The starting design is an 86-residue minibinder that lays its second strand along a strand of the target, a DUF5615 domain-containing protein from Nitrospira, while the adjoining sheet rests against a target helix. All structures and binding effects described here come from computation, not measurement.

Target sequence: MKFLLDVCCSSHSLRRLLVECGHDVRLVSETDPRASDETVLAMAHEEGRVVITEDKDFGELIAVQRRPHSGIIRFLELSVSEQVTAMQEVLSHYRSELELRAVMVVTRGRIRVRPRT

Starting design: QVEEIFRASSLRDEEELLEILRLFLRALRESGGKIVAFSFRVIERDDGPQYTIFFRVPGGVRGMVEFDSEEDMEKAARLLEERLRQ

A model of the two together, with the target as the first chain:
């Protein structure tokens, strides 16, 4: 799959996991590190990339402003190692929902999955 | 990578749960893997929660067990922790 890692989620460990699993990964930090959330979302959607972020503002862009997107994974209050573990779980068992461009909010004890509307 | 899913639904007692866990753990051992971690998550979708235990071995996530209730997942978690504490 194709991913765009927001600046807050561009850890070496998370990027390495995705690349080693054969995914196409872009980093906002290496493309336009000052890009607004609106710009990040538009860049990701243009290329069919799932956004990986910690930022709640993407929820506003999608739910209230109804901007188009190609899927979002938001990590909430997770360490880098916890993000890597959760990403492995999502890719191993929920990839079909991610391919349907679901919005996922991931916390230590929960994965909330909402279909794209 | 092993992508097997075991389902523990409508369990009546602990013996049925132990049977499912034993079958899963045996499959992992036969694949040459040792469990290095497991996690518990509630997967929330529009049609309700799914109570899940994920198992990880060297090389990534190897499988999961789905439960119909939080109580069944918690029983499984306690039994699993007892068996791995050895």
């Amino acid at each position: 799959m194709k991913f765009l890692l927001d600046v807050c989620c561009s850890s070496h460990s998370l990027r390495r996991l995705l690349v080693e699993c054969g995914h196409d990964v872009r980093l906002v930090s290496e493309t336009d590190p000052r890009a607004s959330d609106e710009t990040v979302l538009a860049m990701a959607h243009e290329e069919g990339r799932v956004v990986i972020t910690e930022d709640k503002d993407f929820g506003e862009l999608i739910a209230v402003q109804r901007r188009p997107h190609s899927g979002i994974i938001r990590f909430l209050e997770l360490s880098v190692s916890e993000q890597v573990t959760a990403m492995q779980e999502v890719l191993s068992h929920y990839r079909s929902e991610l391919e349907l461009r679901a919005v996922m909010v991931v916390t230590r004890g929960r994965i909330r999955v909402r279909p794209r509307t | 990578q092993v992508e097997e899913i075991f389902r523990a639904s409508s369990l009546r007692d602990e013996e049925e749960l132990l049977e499912i866990l034993r079958l899963f753990l045996r499959a992992l051992r036969e694949s040459g893997g040792k469990i290095v971690a497991f996690s518990f998550r509630v997967i929330e979708r529009d049609d309700g929660p799914q109570y899940t235990i994920f198992f990880r071995v060297p090389g990534g996530v190897r499988g999961m067990v789905e439960f119909d209730s939080e109580e069944d997942m918690e029983k499984a978690a306690r039994l699993l922790e007892e068996r791995l504490r050895q």

Binder Val42 and Glu44 form backbone hydrogen bonds with target Gly109, Ile111 and Val113. Around this pairing, binder Arg41, Glu44 and Arg45 form salt bridges with target Glu89, the Arg110/Arg112 pair and Glu97, respectively. Binder Ile43, Phe54, Val61 and Met64 cover a patch that includes target His93, Tyr94 and Ile111. Each trial mutates the reference, meaning the best design so far, and is compared with it.

Trial 1 combines Arg41Lys, Arg45Gln and Asp46Asn, giving a much poorer predicted binder. No reliable complex emerges, so only the old contacts can be read. Lysine keeps the charge that faced target Glu89, whereas glutamine cannot reproduce the salt bridge to target Glu97, a plausible cost. Binder Asp46 only grazed the target. The starting design remains the reference.

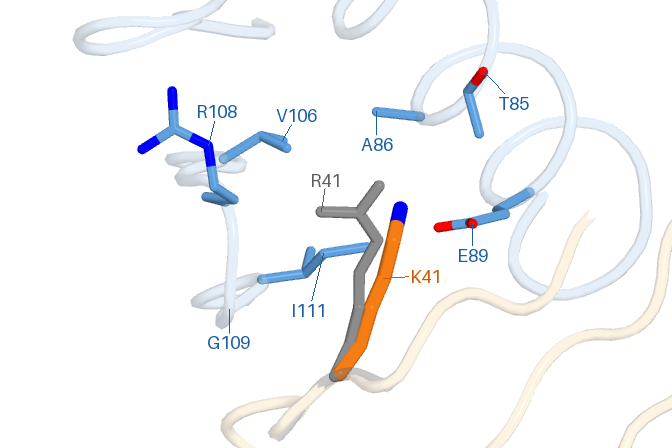
Arg41Lys is overlaid on the earlier pose near target Glu89, Gly109 and Ile111, with the old side chain gray, the new one orange and target residues blue. Here and below, any dashes link polar atoms that lie close in one sampled model; some don't hold up in repeat predictions, and the text doesn't count them.

Trial 2 makes Phe38Leu in the second strand, and it outperforms the reference in silico. Neither side chain holds a lasting contact with the target, so the effect is probably indirect. Binder Arg41 and Val42 now lie against target Arg110, and binder Arg56 gains a hydrogen bond to target Gln88, while Arg41 loses its packing against target Glu89 but keeps the salt bridge. Leu38 is carried forward.

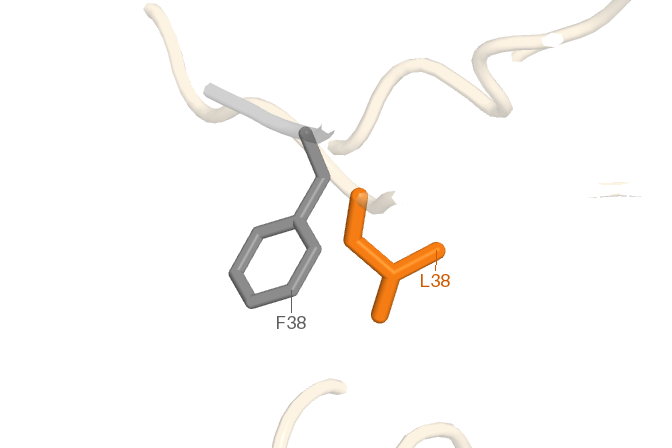
Phe38Leu is shown with no target residue close enough to be drawn.

In trial 3, Arg41Asp, Val42Thr and Val61Met are predicted to diminish binding sharply, and they are dropped. The placement of the binder becomes uncertain. Aspartate would put a negative charge where arginine paired with target Glu89. Threonine adds polarity to the paired strand, and methionine needs more room against the target helix, so any of the three may contribute.

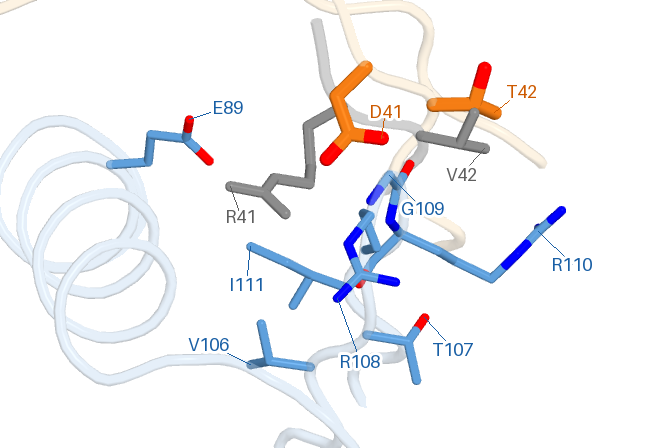
Arg41Asp and Val42Thr are overlaid on the earlier pose beside target Glu89, Gly109, Arg110 and Ile111.

Trial 4 introduces Arg41Ile, Asp46Ser and Gly60Asn. The variant underperforms badly in silico, with no dependable docking, and is discarded. Isoleucine can supply neither the salt bridge to target Glu89 nor the hydrogen bond to the backbone of target Thr107. Serine gives up the salt bridge that binder Asp46 makes with target Arg114 in this reference, while binder Gly60 only brushed target Gln88. These effects cannot be separated.

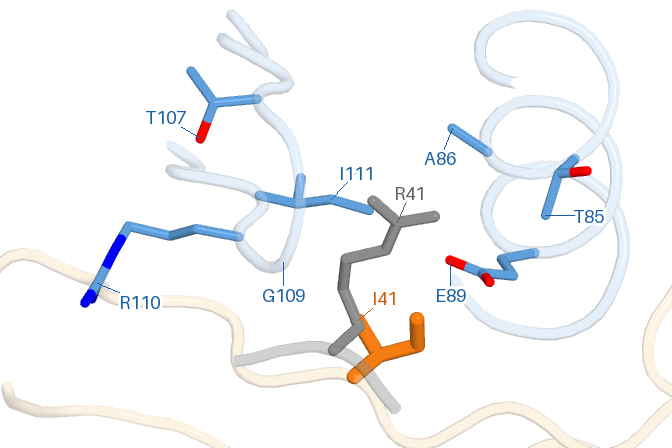
Arg41Ile is overlaid on the earlier pose near target Ala86, Glu89, Thr107 and Ile111.

Arg45Met, alone in trial 5, yields a far poorer predicted binder and is not kept. The arginine, in the loop after the second strand, formed a salt bridge with target Glu97. Methionine is long but uncharged, and the complex is no longer modelled with confidence. This single change suggests that the charge pair is an important anchor, consistent with trial 1.

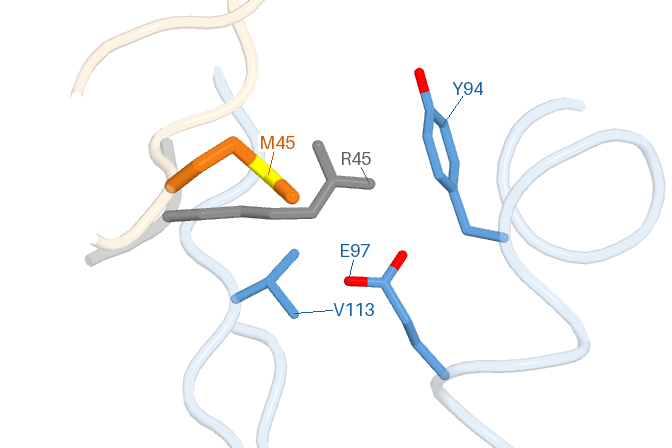
Arg45Met is overlaid on the earlier pose near target Tyr94, Glu97 and Val113.

Trial 6 pairs Glu4Phe with Val61Asn, and predicted binding diminishes greatly. Binder Val61, in the fourth strand, rested against target Gln88, Glu89 and Ser92, and Glu4 skimmed target His93. Neither replacement stays in contact. Binder Arg62 gains a hydrogen bond to target Ser92, but binder Arg56 loses its salt bridge to target Glu89. Polar asparagine may suit the helix surface less well than valine, although Phe4 could also be responsible. The reference stands.

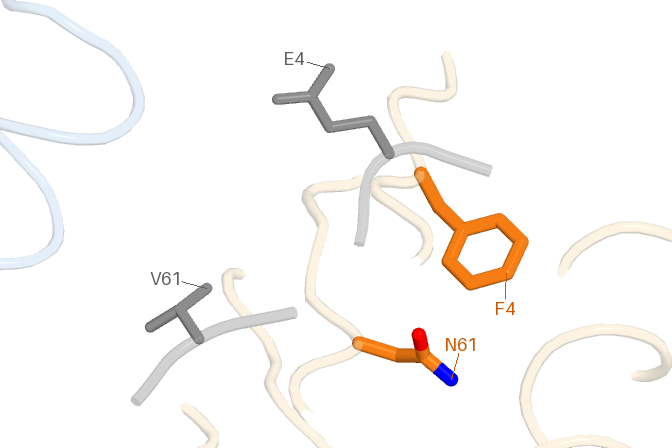
Val61Asn and Glu4Phe are shown with the old binder overlaid on the new pose and no target residue near enough to be drawn.

With Val42Leu, Ile43Glu and Arg56Tyr, trial 7 underperforms by a wide margin in silico and is set aside. No trustworthy arrangement is found. Glutamate would bring a charge into the nonpolar contact that isoleucine made with target Tyr94 and Ile111. Tyrosine removes a salt bridge to target Glu89, and leucine favors a strand less than valine does. Each is a possible cause.

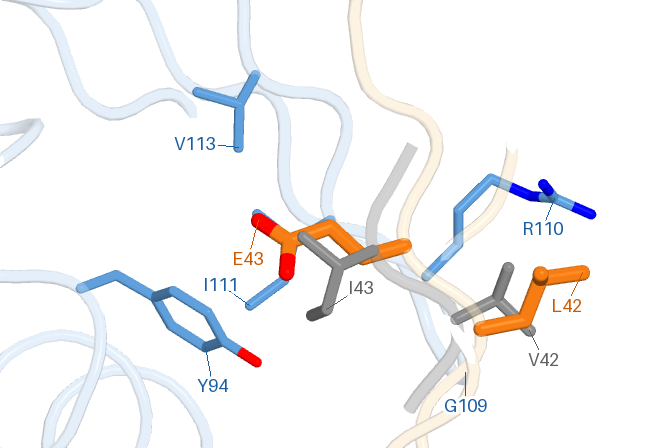
Ile43Glu and Val42Leu are overlaid on the earlier pose beside target Tyr94, Arg110 and Ile111.

Trial 8 tests Asp46Glu, which leaves predicted binding essentially unchanged. The longer side chain trades the salt bridge with target Arg114 for contact with target Pro115. That bridge therefore appears replaceable at this edge of the interface. The reference retains Asp46.

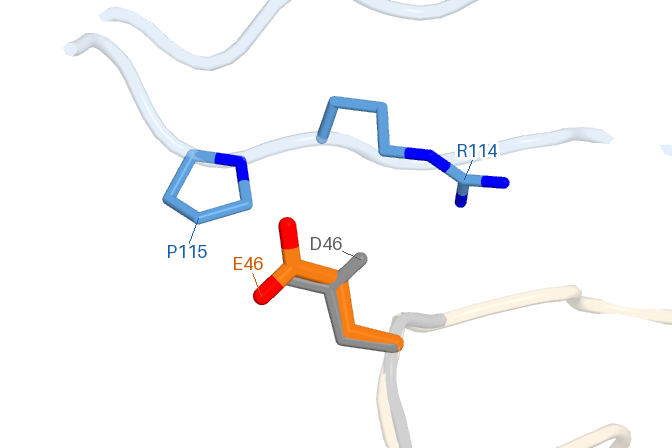
Asp46Glu is shown beside target Arg114 and Pro115.

Phe54His, Gly59Ser and Gly63Met make trial 9 a much poorer predicted binder, and none is retained. The model cannot settle on a binding geometry. Binder Phe54, in the third strand, lay against target Glu89, His93 and Tyr94, a surface that smaller, more polar histidine may cover less well. Both glycines had only marginal contact, but added side chains could crowd the interface or strain the binder's fold.

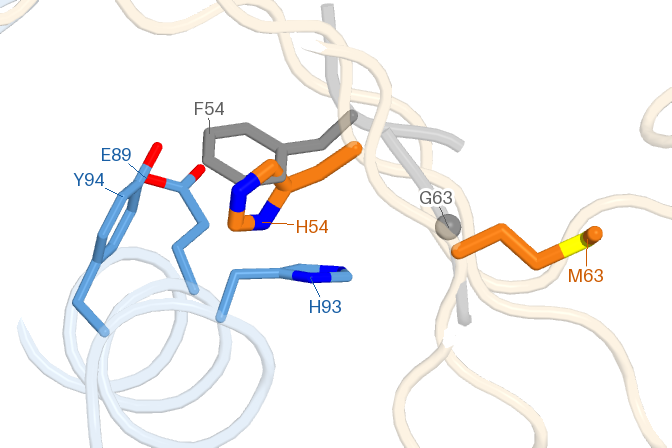
Phe54His and Gly63Met are overlaid on the earlier pose near target Glu89, His93 and Tyr94.

Trial 10 makes only Val42His, which is predicted to diminish binding severely and is rejected. Valine paired its backbone with target Gly109 and Ile111 and set its side chain against target Arg110, whereas the histidine variant has no well-defined bound position. Although the hydrogen bonds belong to the backbone, the side chain evidently matters, perhaps because compact, branched, nonpolar valine holds the strand in shape and fits beside the arginine.

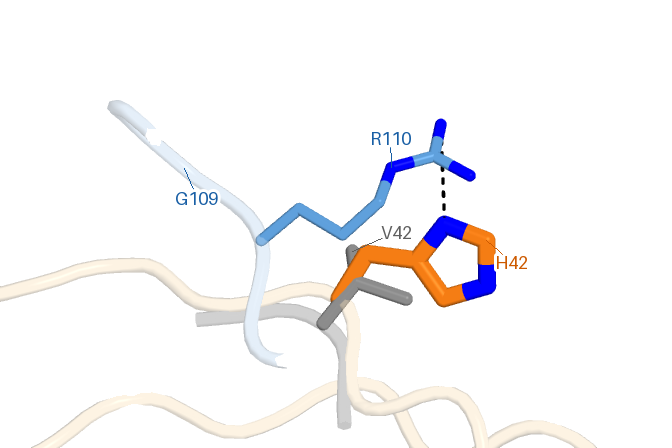
Val42His is shown beside target Gly109 and Arg110.

Trial 11 brings together Arg41Asn, Glu44Arg and Arg45Lys. In silico it underperforms heavily, leaving the reference in place, and its docking is unresolved. Asparagine removes the charge facing target Glu89, and arginine at binder position 44 would face like charges on target Arg110 and Arg112. Lysine could still pair with target Glu97, but its own effect is hidden by the other mutations.

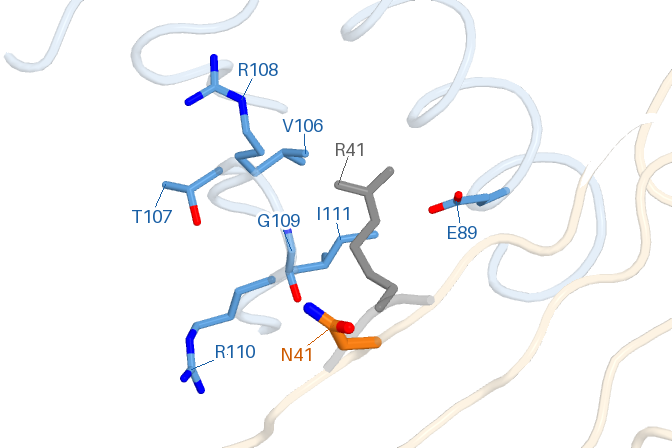
Arg41Asn is overlaid on the earlier pose near target Glu89, Thr107, Gly109 and Ile111.

In trial 12, Arg41Lys, Ile43Thr and Glu66Ile produce a far poorer predicted binder, which is not pursued. Again no credible complex is obtained. Lysine preserves the positive charge, and binder Glu66 made only glancing contact with target Tyr94. A reasonable, though unisolated, suspect is threonine, which offers less nonpolar surface than isoleucine to target Tyr94 and Ile111.

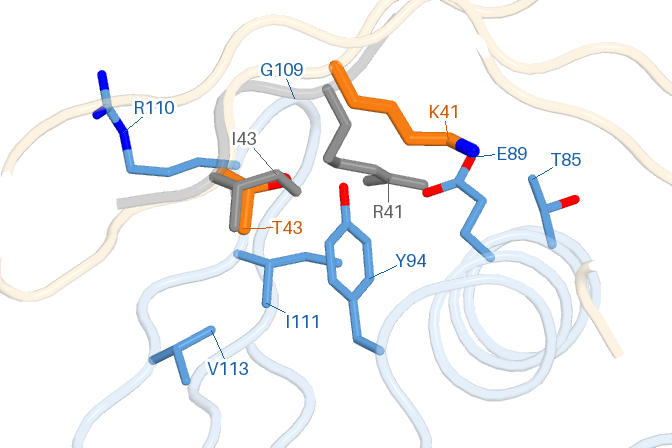
Arg41Lys and Ile43Thr are overlaid on the earlier pose near target Glu89, Tyr94 and Ile111.

Trial 13 applies Glu4Tyr, Ile43Val and Arg45Met, and the variant falls far below the reference in silico, without a convincing bound structure. Arg45Met, which removes the bridge to target Glu97, had this effect by itself in trial 5. The result thus says little about the shorter valine or about tyrosine near target His93. All three are dropped.

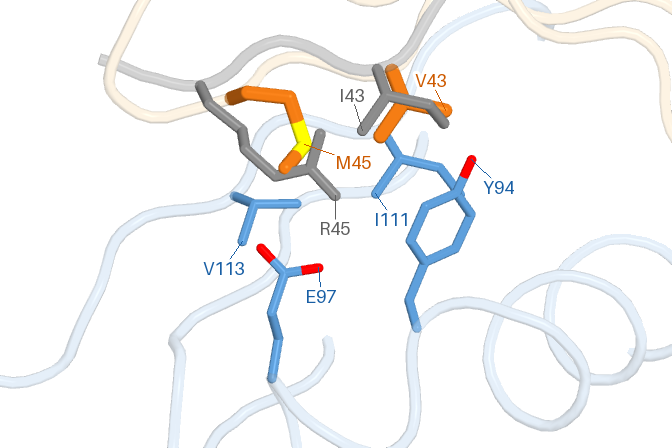
Arg45Met and Ile43Val are overlaid on the earlier pose near target Tyr94, Glu97 and Ile111.

Trial 14 combines Met64Leu and Glu81Gln, which together are predicted to boost binding. Leucine in the fourth strand keeps the contact that methionine made with target His93, and that histidine now meets binder Ile5 instead of Phe54. Position 81, in the binder's second helix, has no persistent target contact before or after. Less flexible leucine may fit better, but neither mutation is tested alone. Both enter the reference.

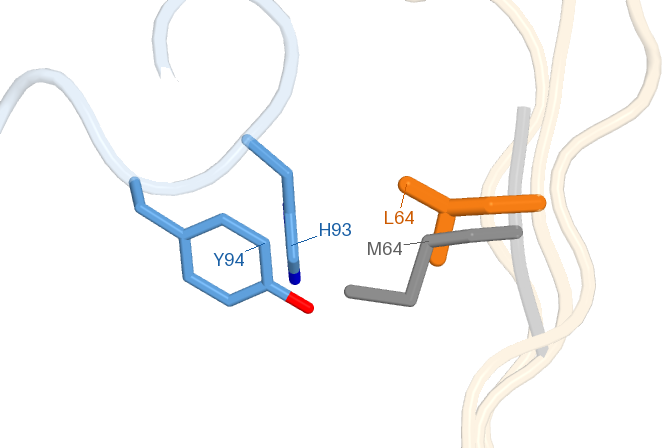
Met64Leu is shown beside target His93 and Tyr94.

Glu3Ser, Ile5Arg and Arg41Lys make trial 15 a better predicted binder, and all are carried forward. Binder Ser3 gains a hydrogen bond to target His93, and binder Arg5 replaces isoleucine's nonpolar contact with a hydrogen bond to that residue's backbone. The backbone of binder Glu4 also bonds to His93, and binder Leu64 reaches target Tyr94. Lys41 loses the hydrogen bond to target Thr107 but keeps the salt bridge to target Glu89. The new polar network may explain the gain, though no single mutation can be credited. Lysine is tolerated here, which points toward its companion mutations in trials 1 and 12.

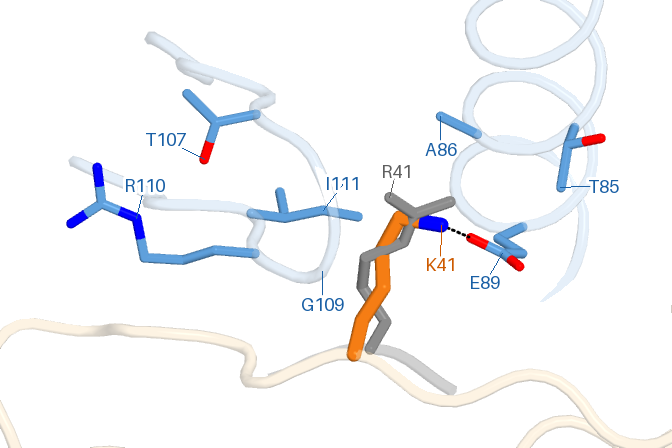
Arg41Lys is shown among target Glu89, Thr107, Gly109 and Ile111.

Trial 16 makes Arg5Tyr, and the variant greatly underperforms the reference in silico, so Arg5 stays. The arginine in the first strand donated a hydrogen bond to the backbone of target His93, and with tyrosine the binder cannot be placed reliably. Because isoleucine was accommodated earlier, loss of that bond may not be the whole explanation, and the rigid ring may also fit poorly.

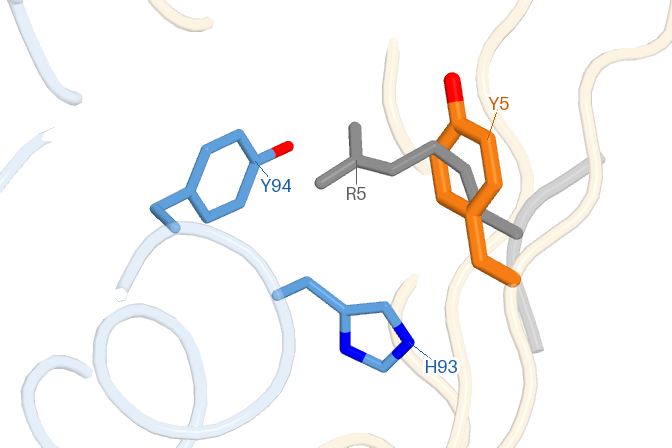
Arg5Tyr is overlaid on the earlier pose near target His93 and Tyr94.

The best design overall is that of trial 15, carrying Glu3Ser, Ile5Arg, Phe38Leu, Arg41Lys, Met64Leu and Glu81Gln. It is a far better predicted binder than the starting design, and its interface is modelled with confidence.

Final design: QVSERFRASSLRDEEELLEILRLFLRALRESGGKIVALSFKVIERDDGPQYTIFFRVPGGVRGLVEFDSEEDMEKAARLLQERLRQ

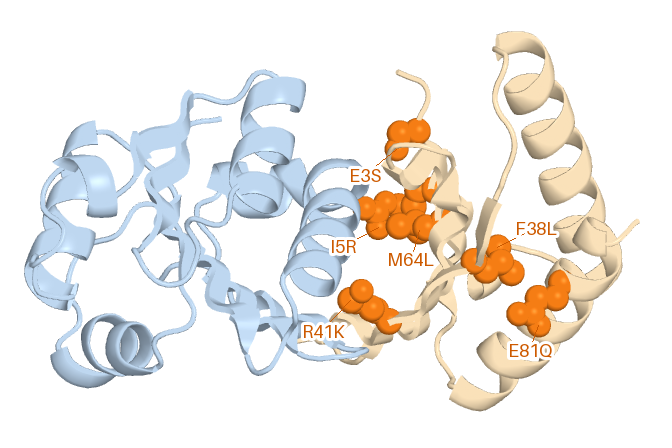
The final complex is shown with the target pale blue, the binder pale orange and the side chains that differ from the start as orange spheres.

For this target, the predictions favor a binder strand paired with target Gly109, Ile111 and Val113, with valine at binder position 42 and complementary charges around it. These are lysine or arginine at 41 for target Glu89, glutamate at 44 for target Arg110 and Arg112, and arginine at 45 for target Glu97, with binder Arg56 also reaching Glu89. The helix face from target Glu89 to Tyr94 is best covered by nonpolar binder residues such as Ile43, Phe54, Val61 and Leu64, while binder Ser3 and Arg5 provide hydrogen bonds at target His93. Binder position 46 accepts either acidic residue.

The clearest changes to avoid, each tested alone, are methionine at binder position 45, histidine at 42 and tyrosine at 5. Combined mutations argue more tentatively against removing the positive charge at 41, reversing the charge at 44, or placing polar side chains at 43, 54 and 61.